# Substitutions in a minibinder against a fimbrial protein

The target is a fimbrial protein from Gammaproteobacteria: SLTSPVGFSIRLTECSTAVSDQVKVAFYGVTDGKDPQVFKAGEGVNAASGIGLALFNELGQIIEPNTHSGFLSRLHEGDNTLRFHARYRATSREVTGGNANAFTWFALTYQ

The starting minibinder is: LKIILLSRNFTENTEVEIELDDADFEEAAKVLRRRAREMSKRPDIKASFEVTEDSATLTLERGGKTNRYTARRKR

Computed backbone of the complex, before any changes:
Amino acid sequence: SLTSPVGFSIRLTECSTAVSDQVKVAFYGVTDGKDPQVFKAGEGVNAASGIGLALFNELGQIIEPNTHSGFLSRLHEGDNTLRFHARYRATSREVTGGNANAFTWFALTYQ
Amino acid sequence: LKIILLSRNFTENTEVEIELDDADFEEAAKVLRRRAREMSKRPDIKASFEVTEDSATLTLERGGKTNRYTARRKR
């Protein structure tokens, strides 16, 4: 079962739209072995099992890990805030508790 | 819920922010502090780390661009 979503944001400061006013954000990392739509969750001896971390854009659409087909956002001059949320997702019928840390890194591509 | 976000480029000034409960905040602060120590070894990067009772911030600067990562304690 899913937990409550956790919001996070990426703020871009001092943006100029003279060349480009659109950006894609892609998220990369190790995915779950059973569900490629989610990042692996859990590390160490007390790692949780049967769950992974799914990322979503502000429209509620899932963001596929490790792809360049990320959500396209329009920018304006100055400061821009890109909003996302994360939710744990079951990847197995049996889920055990424990450490559920998940790691990702992001890259920006201007159109 | 525990998520740790890292940027890999310095093409723009960026600020990442996430609000976390107490346990997740403490873990994020440890990860960010470790990252600052690791990145400080790079000659092309200026790294700093600042922590308060309710925020932990990693600042990385390279080539005139600044990437800032802040975890905030949810109140």

All structures and effects on binding here come from prediction, so they are presumably reasonable guesses, but none has been measured.

1. Does V16Q hurt binding? Yes, it is predicted to. The binder's Val16, in its second strand, rests against the target's Ile10 and Phe106, while the glutamine variant cannot be placed with confidence. A polar amide probably suits this greasy patch poorly. The starting design remains the current lead.

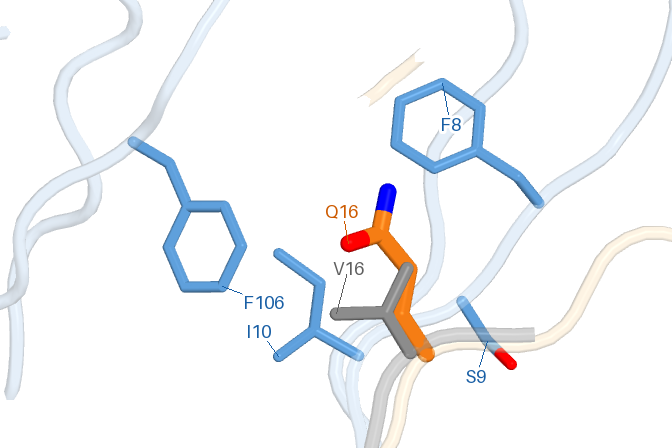
V16Q, with the old side chain in gray, the new one in orange, and target residues including Ile10 and Phe106 in blue. Here and below, any dashes link polar atoms that lie close in one sampled model; only those that persist from model to model count as bonds in the text.

2. If we introduce E12M, should we expect an improvement? No, expect no meaningful change. The binder's Glu12, in the loop between its first two strands, touches the target's Tyr110. Methionine also reaches the target's Leu12, Val23 and Leu108, but these extra hydrophobic contacts bring no clear benefit here, and the variant is set aside.

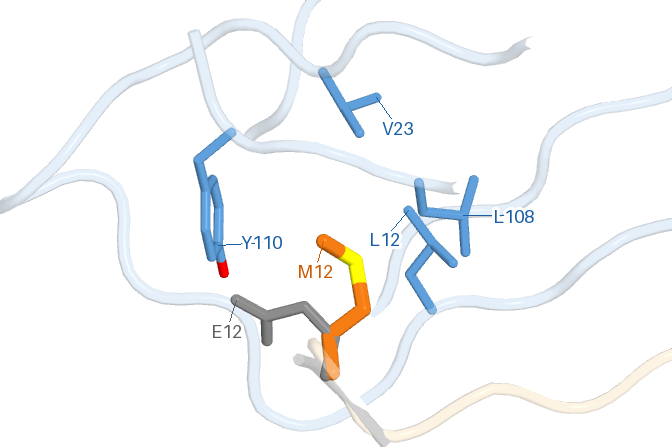
E12M beside the target's Leu12, Val23, Leu108 and Tyr110.

3. Would the binder bind better or worse after L1W? Worse, by prediction. Leu1, at the binder's tip, nestles among the target's Val6, Leu53, Ala86 and Tyr88. With tryptophan no reliable arrangement emerges, perhaps because its double ring is too bulky. Leucine stays.

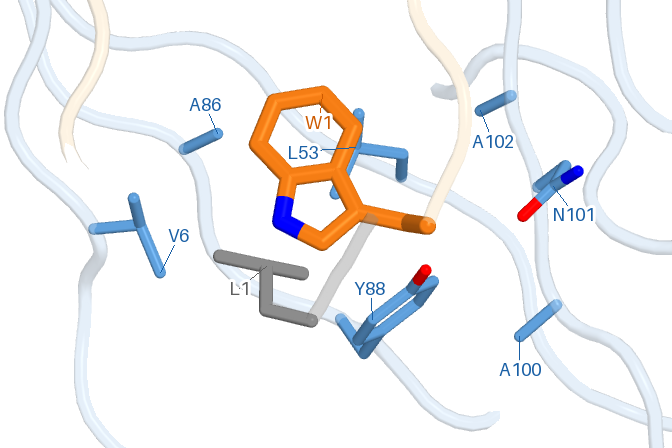
L1W, laid onto the earlier design's pose, near the target's Val6, Leu53, Ala86 and Tyr88.

4. Do E12L and T14D together hurt binding? Yes, modelled binding weakens. In the current lead, Glu12 meets the target's Tyr110 and second-strand Thr14 meets the target's Leu12; the variant's placement is uncertain. A charged aspartate beside that leucine may be costly, but neither substitution is tested alone. Both are dropped.

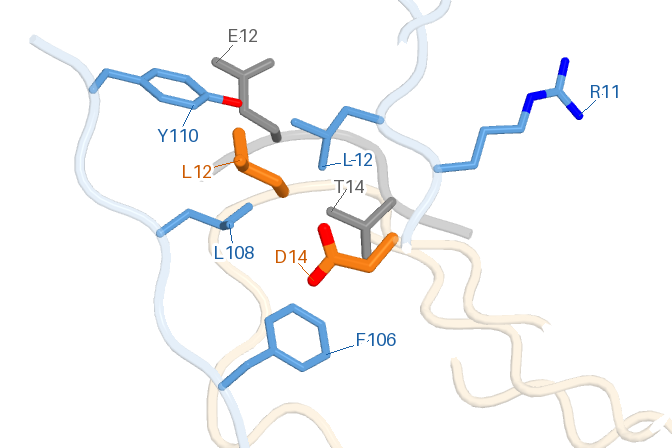
E12L and T14D near the target's Leu12, Phe106, Leu108 and Tyr110.

5. Should we expect L1I with E15Y to improve the binder? No, expect much the same binding. Isoleucine retains contact with the target's Leu53 and Ala86. Tyrosine, in the second strand, gives up a salt bridge to the target's Arg11 and lies against its Thr13 and Glu14. The whole binder shifts, with gains and losses that may cancel. The current lead stands.

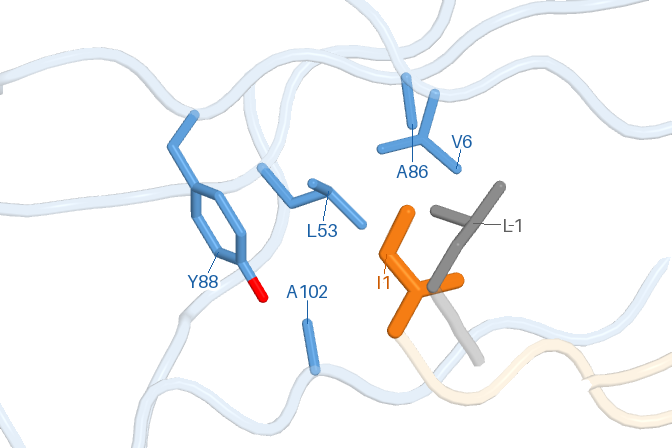
L1I, with the old binder laid onto the new pose, near the target's Leu53 and Ala86.

6. Would binding be better or worse after L1F? Neither, it is predicted to be similar. Phenylalanine keeps the target's Tyr88 as a neighbor but trades its Val6, Leu53 and Ala86 for Ile51 and Ala100. One set of hydrophobic contacts seems as good as the other, and leucine is retained.

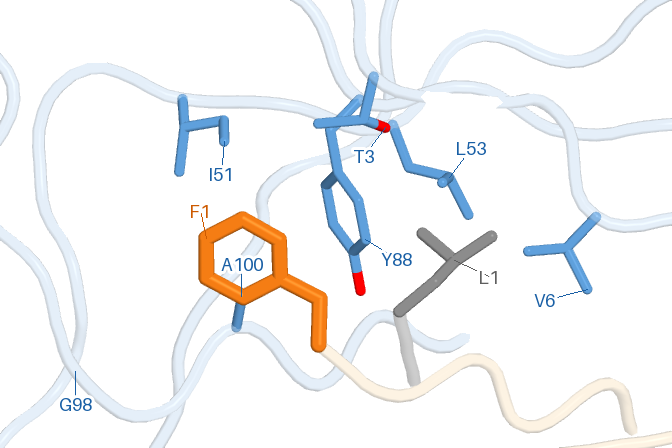
L1F among the target's Val6, Ile51, Leu53, Tyr88 and Ala100.

7. Does combining L1P with L6F hurt binding? No, it is predicted to help. Proline touches the target's Val6 and Tyr88 but not its Leu53 or Ala86. Phenylalanine, in the first strand, preserves the backbone hydrogen bonds to the target's Thr104 and Phe106. These contacts do not explain the gain, which belongs to the pair. This variant becomes the current lead.

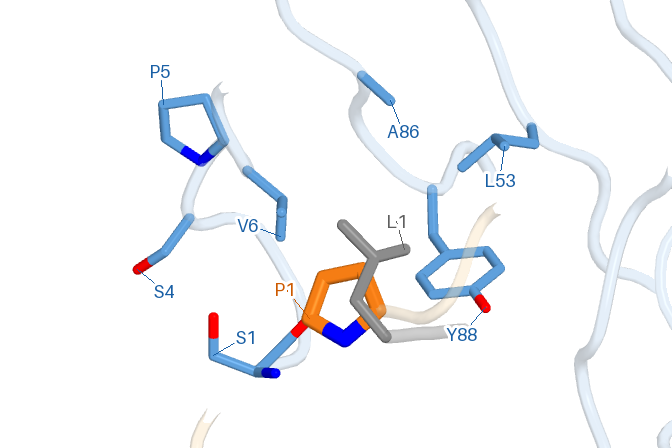
L1P beside the target's Val6, Leu53, Ala86 and Tyr88.

8. If we introduce E15D, should the binder improve? No, expect no real difference. The shorter aspartate loses the salt bridge to the target's Arg11 while keeping the backbone hydrogen bond to it, so the bridge itself appears dispensable. Glutamate stays.

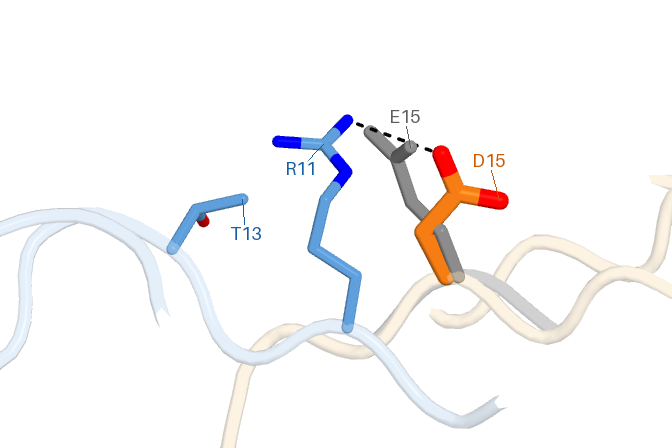
E15D beside the target's Arg11 and Thr13.

9. Would the binder fare better or worse with E15Q? Worse, according to the prediction. Glutamine likewise keeps only the backbone bond to the target's Arg11, and the binder's helix loses contact with the target's Asn101 and Phe103. Negative charge near that arginine may help even without a bridge, although neutral tyrosine is tolerated in the shifted fifth variant. The substitution is dropped.

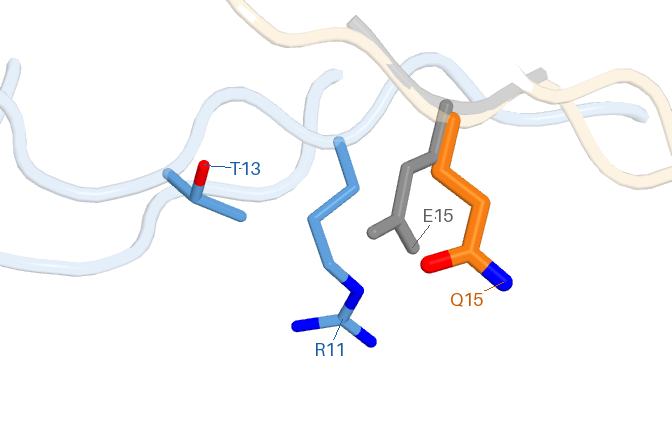
E15Q beside the target's Arg11 and Thr13.

10. Does E27A hurt binding? Yes, computed binding declines. The binder's Glu27, on its first helix, sits near the target's like-charged Glu43 but hydrogen-bonds to its Asn101. Alanine makes no lasting contact, so the lost bond may outweigh any relief from repulsion. Glutamate is kept.

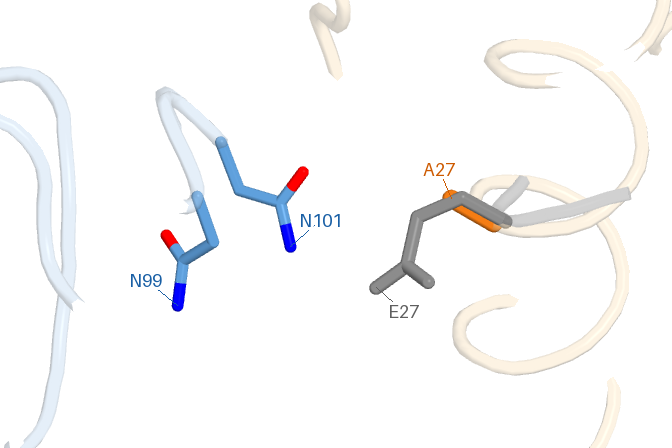
E27A near the target's Asn99 and Asn101.

11. Should we expect an improvement from P1L with S7N? Yes, improvement is expected. The restored leucine makes a backbone hydrogen bond to the target's Tyr88 and touches its Asn101. Asparagine, in the first strand, lies against the target's Phe106, as serine does. The binder's Asn13 and Glu15 also gain contacts with the target's Thr13. The credit cannot be divided, and both substitutions enter the current lead.

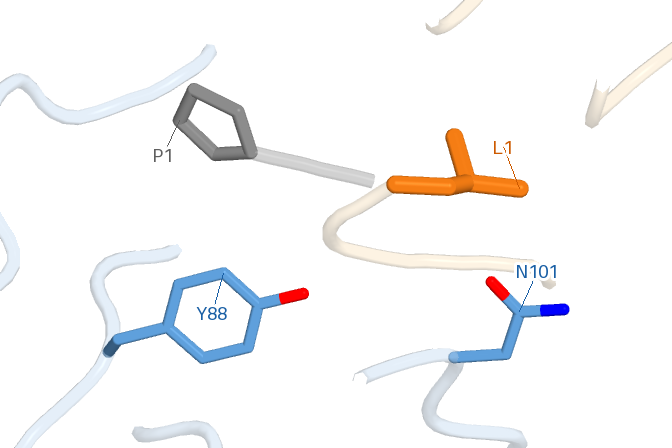
P1L, with the old binder laid onto the new pose, near the target's Tyr88 and Asn101.

12. Would binding be better or worse after I3A? Far worse, by prediction. The binder's Ile3 reaches from the first strand to the target's Leu53, Leu55, Ala86 and Thr104. Alanine only grazes the target's Leu53 and Ala102, probably leaving a hydrophobic pocket unfilled. Isoleucine stays.

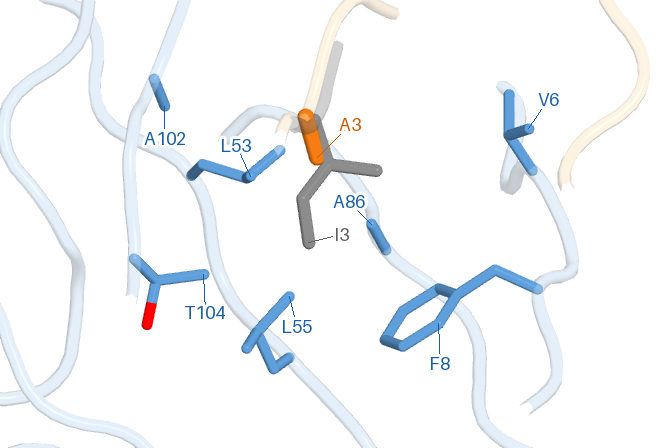
I3A among the target's Leu53, Leu55, Ala86, Ala102 and Thr104.

13. Does E17Y hurt binding? No, modelled binding improves. Either residue at this second-strand position pairs through its backbone with the target's Ser9, so the contacts offer no explanation. The tyrosine variant becomes the current lead.

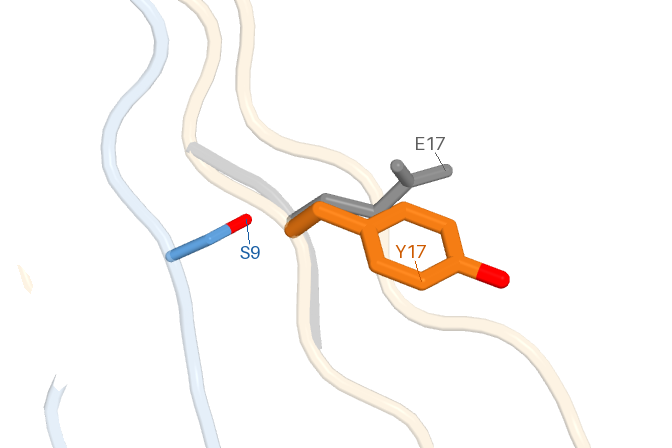
E17Y beside the target's Ser9.

14. If we introduce Y17N, should we expect a gain? No, expect little change. The backbone bond to the target's Ser9 persists, though the binder's Lys2 loses one to the target's Tyr88. Since asparagine does about as well as tyrosine, the preceding gain may reflect removing glutamate's charge more than adding a ring. Tyrosine is retained.

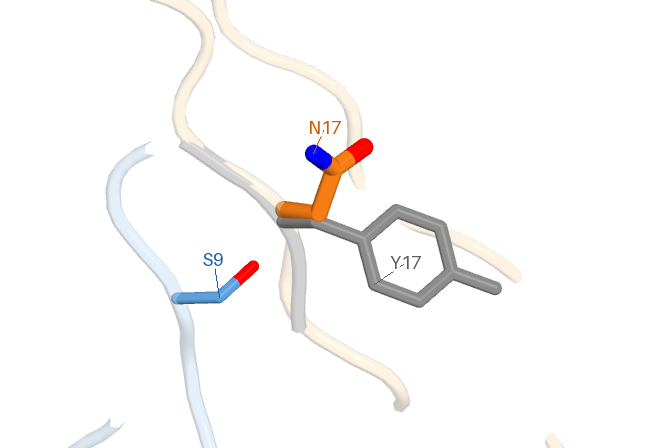
Y17N beside the target's Ser9.

15. Would the binder do better or worse with K2H and L20K? Far worse, the prediction says. Near the binder's tip, histidine gives up lysine's packing against the target's Val6 and Tyr88 and engages its Asn101 and Ala102. The binder's second-strand Leu20 only brushes the target's Val6, and lysine there finds no stable partner. Charging a hydrophobic position might disturb the binder's own fold, but either substitution could be responsible. Neither is kept.

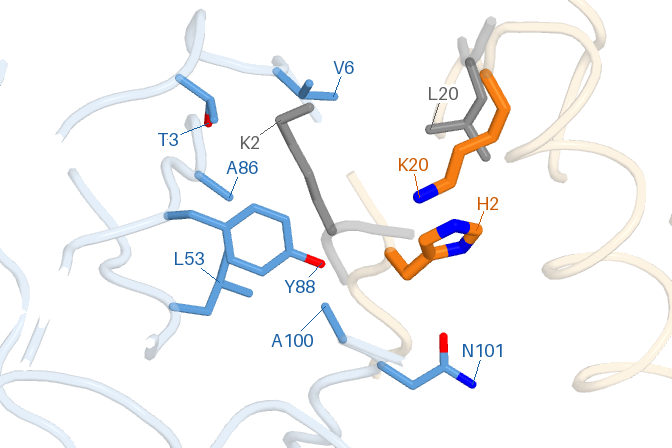
K2H and L20K near the target's Val6, Tyr88 and Asn101.

16. Do T14Q and E15W together hurt binding? Yes, the predicted loss is large. Glutamine keeps threonine's contact with the target's Phe106 and adds its Leu12 and Leu108, while tryptophan leans on the target's Arg11 instead of Thr13. An amide among hydrophobic residues, or the loss of an acid near arginine, could outweigh the added contacts. The current lead is unchanged.

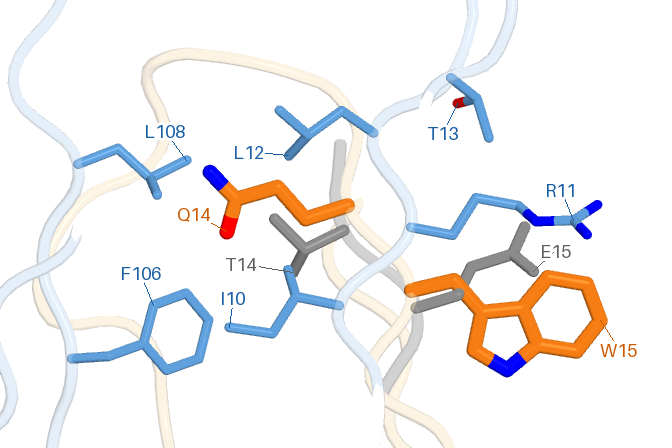
T14Q and E15W near the target's Arg11, Leu12, Phe106 and Leu108.

17. Should we expect I4E to improve the binder? No, expect a decline. Like isoleucine, this first-strand glutamate pairs with the backbone of the target's Ala102 and Thr104 and touches its Phe103. However, it brings negative charge beside that ring and near the target's Glu43, both probably unfavorable. The binder's Ile3 also loses some packing. The variant is set aside.

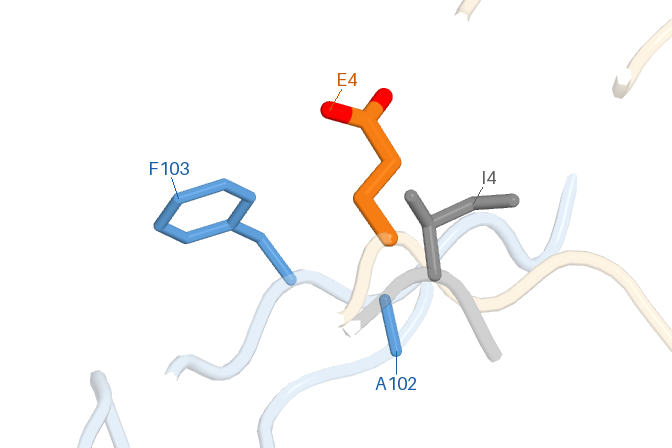
I4E beside the target's Ala102 and Phe103.

18. Would binding be better or worse after K2Q with E12W? Worse, as modelled. Glutamine, like histidine earlier, loses lysine's packing against the target's Val6 and Tyr88. Tryptophan keeps glutamate's contacts with the target's Leu108 and Tyr110 and spreads onto its Leu12, Val23 and Thr109, while the binder's Ile3 loses touch with the target's Leu55. The lysine may matter, but neither of its replacements is tested alone. Both substitutions are dropped.

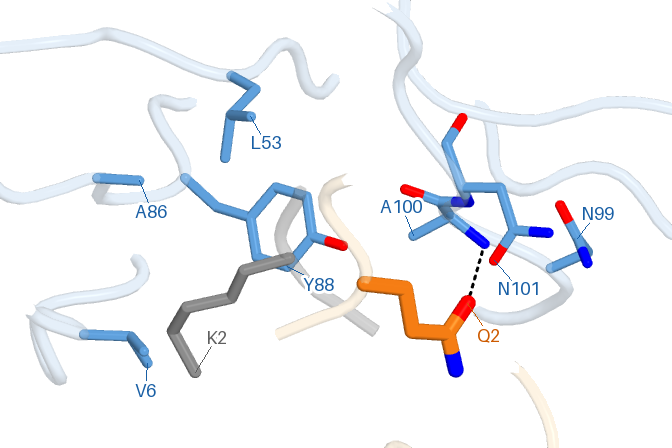
K2Q near the target's Val6, Tyr88 and Asn101.

19. Does E12M hurt binding in the current lead? No, it is predicted to help, and it is carried forward. Methionine gives up a hydrogen bond to the target's Tyr110 but settles among its Leu12, Val23, Leu108 and Tyr110, and the binder's Thr11 gains a bond to the backbone of the target's Leu108. A flexible nonpolar chain plausibly suits this patch. Yet the same substitution is neutral in the starting design, so its benefit seems to depend on the intervening changes.

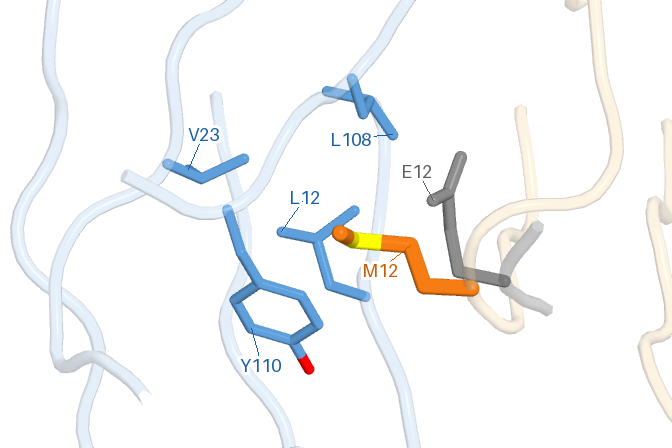
E12M among the target's Leu12, Val23, Leu108 and Tyr110.

The best design overall carries L6F, S7N, E12M and E17Y, and is predicted to bind far better than the start: LKIILFNRNFTMNTEVYIELDDADFEEAAKVLRRRAREMSKRPDIKASFEVTEDSATLTLERGGKTNRYTARRKR

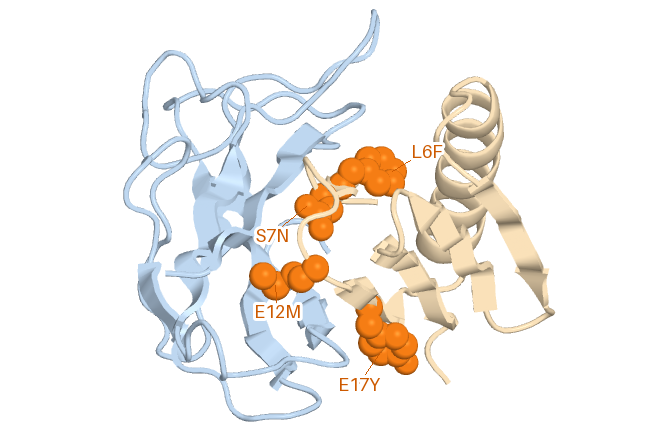
The final complex, with the target in pale blue, the binder in pale orange, and side chains that differ from the start as orange spheres.

What, then, does this target want from a binder? The predictions favor two strands that pair with its backbone, one along the target's Ala102 to Phe106 and the other along its Ser9 to Thr13. They favor hydrophobic side chains on those strands, notably the binder's Ile3, Ile4 and Val16. The binder's Leu5 and Ile18 also meet hydrophobic surface, though neither is varied. In the improved background, methionine is preferred at binder position 12, while the binder's Phe6 and Asn7 are supported only as members of pairs.

Among the binder's polar positions, the predictions lean toward an acid at 15, a neutral residue at 17, and a glutamate at 27 that can reach the target's Asn101. Binder position 1 accepts several nonpolar residues, but not tryptophan. The predictions disfavor shrinking the binder's Ile3, putting an acid at 4 or an amide at 16, and, less certainly, replacing its Lys2, Thr14 or Leu20. Extra contacts alone do not ensure better predicted binding.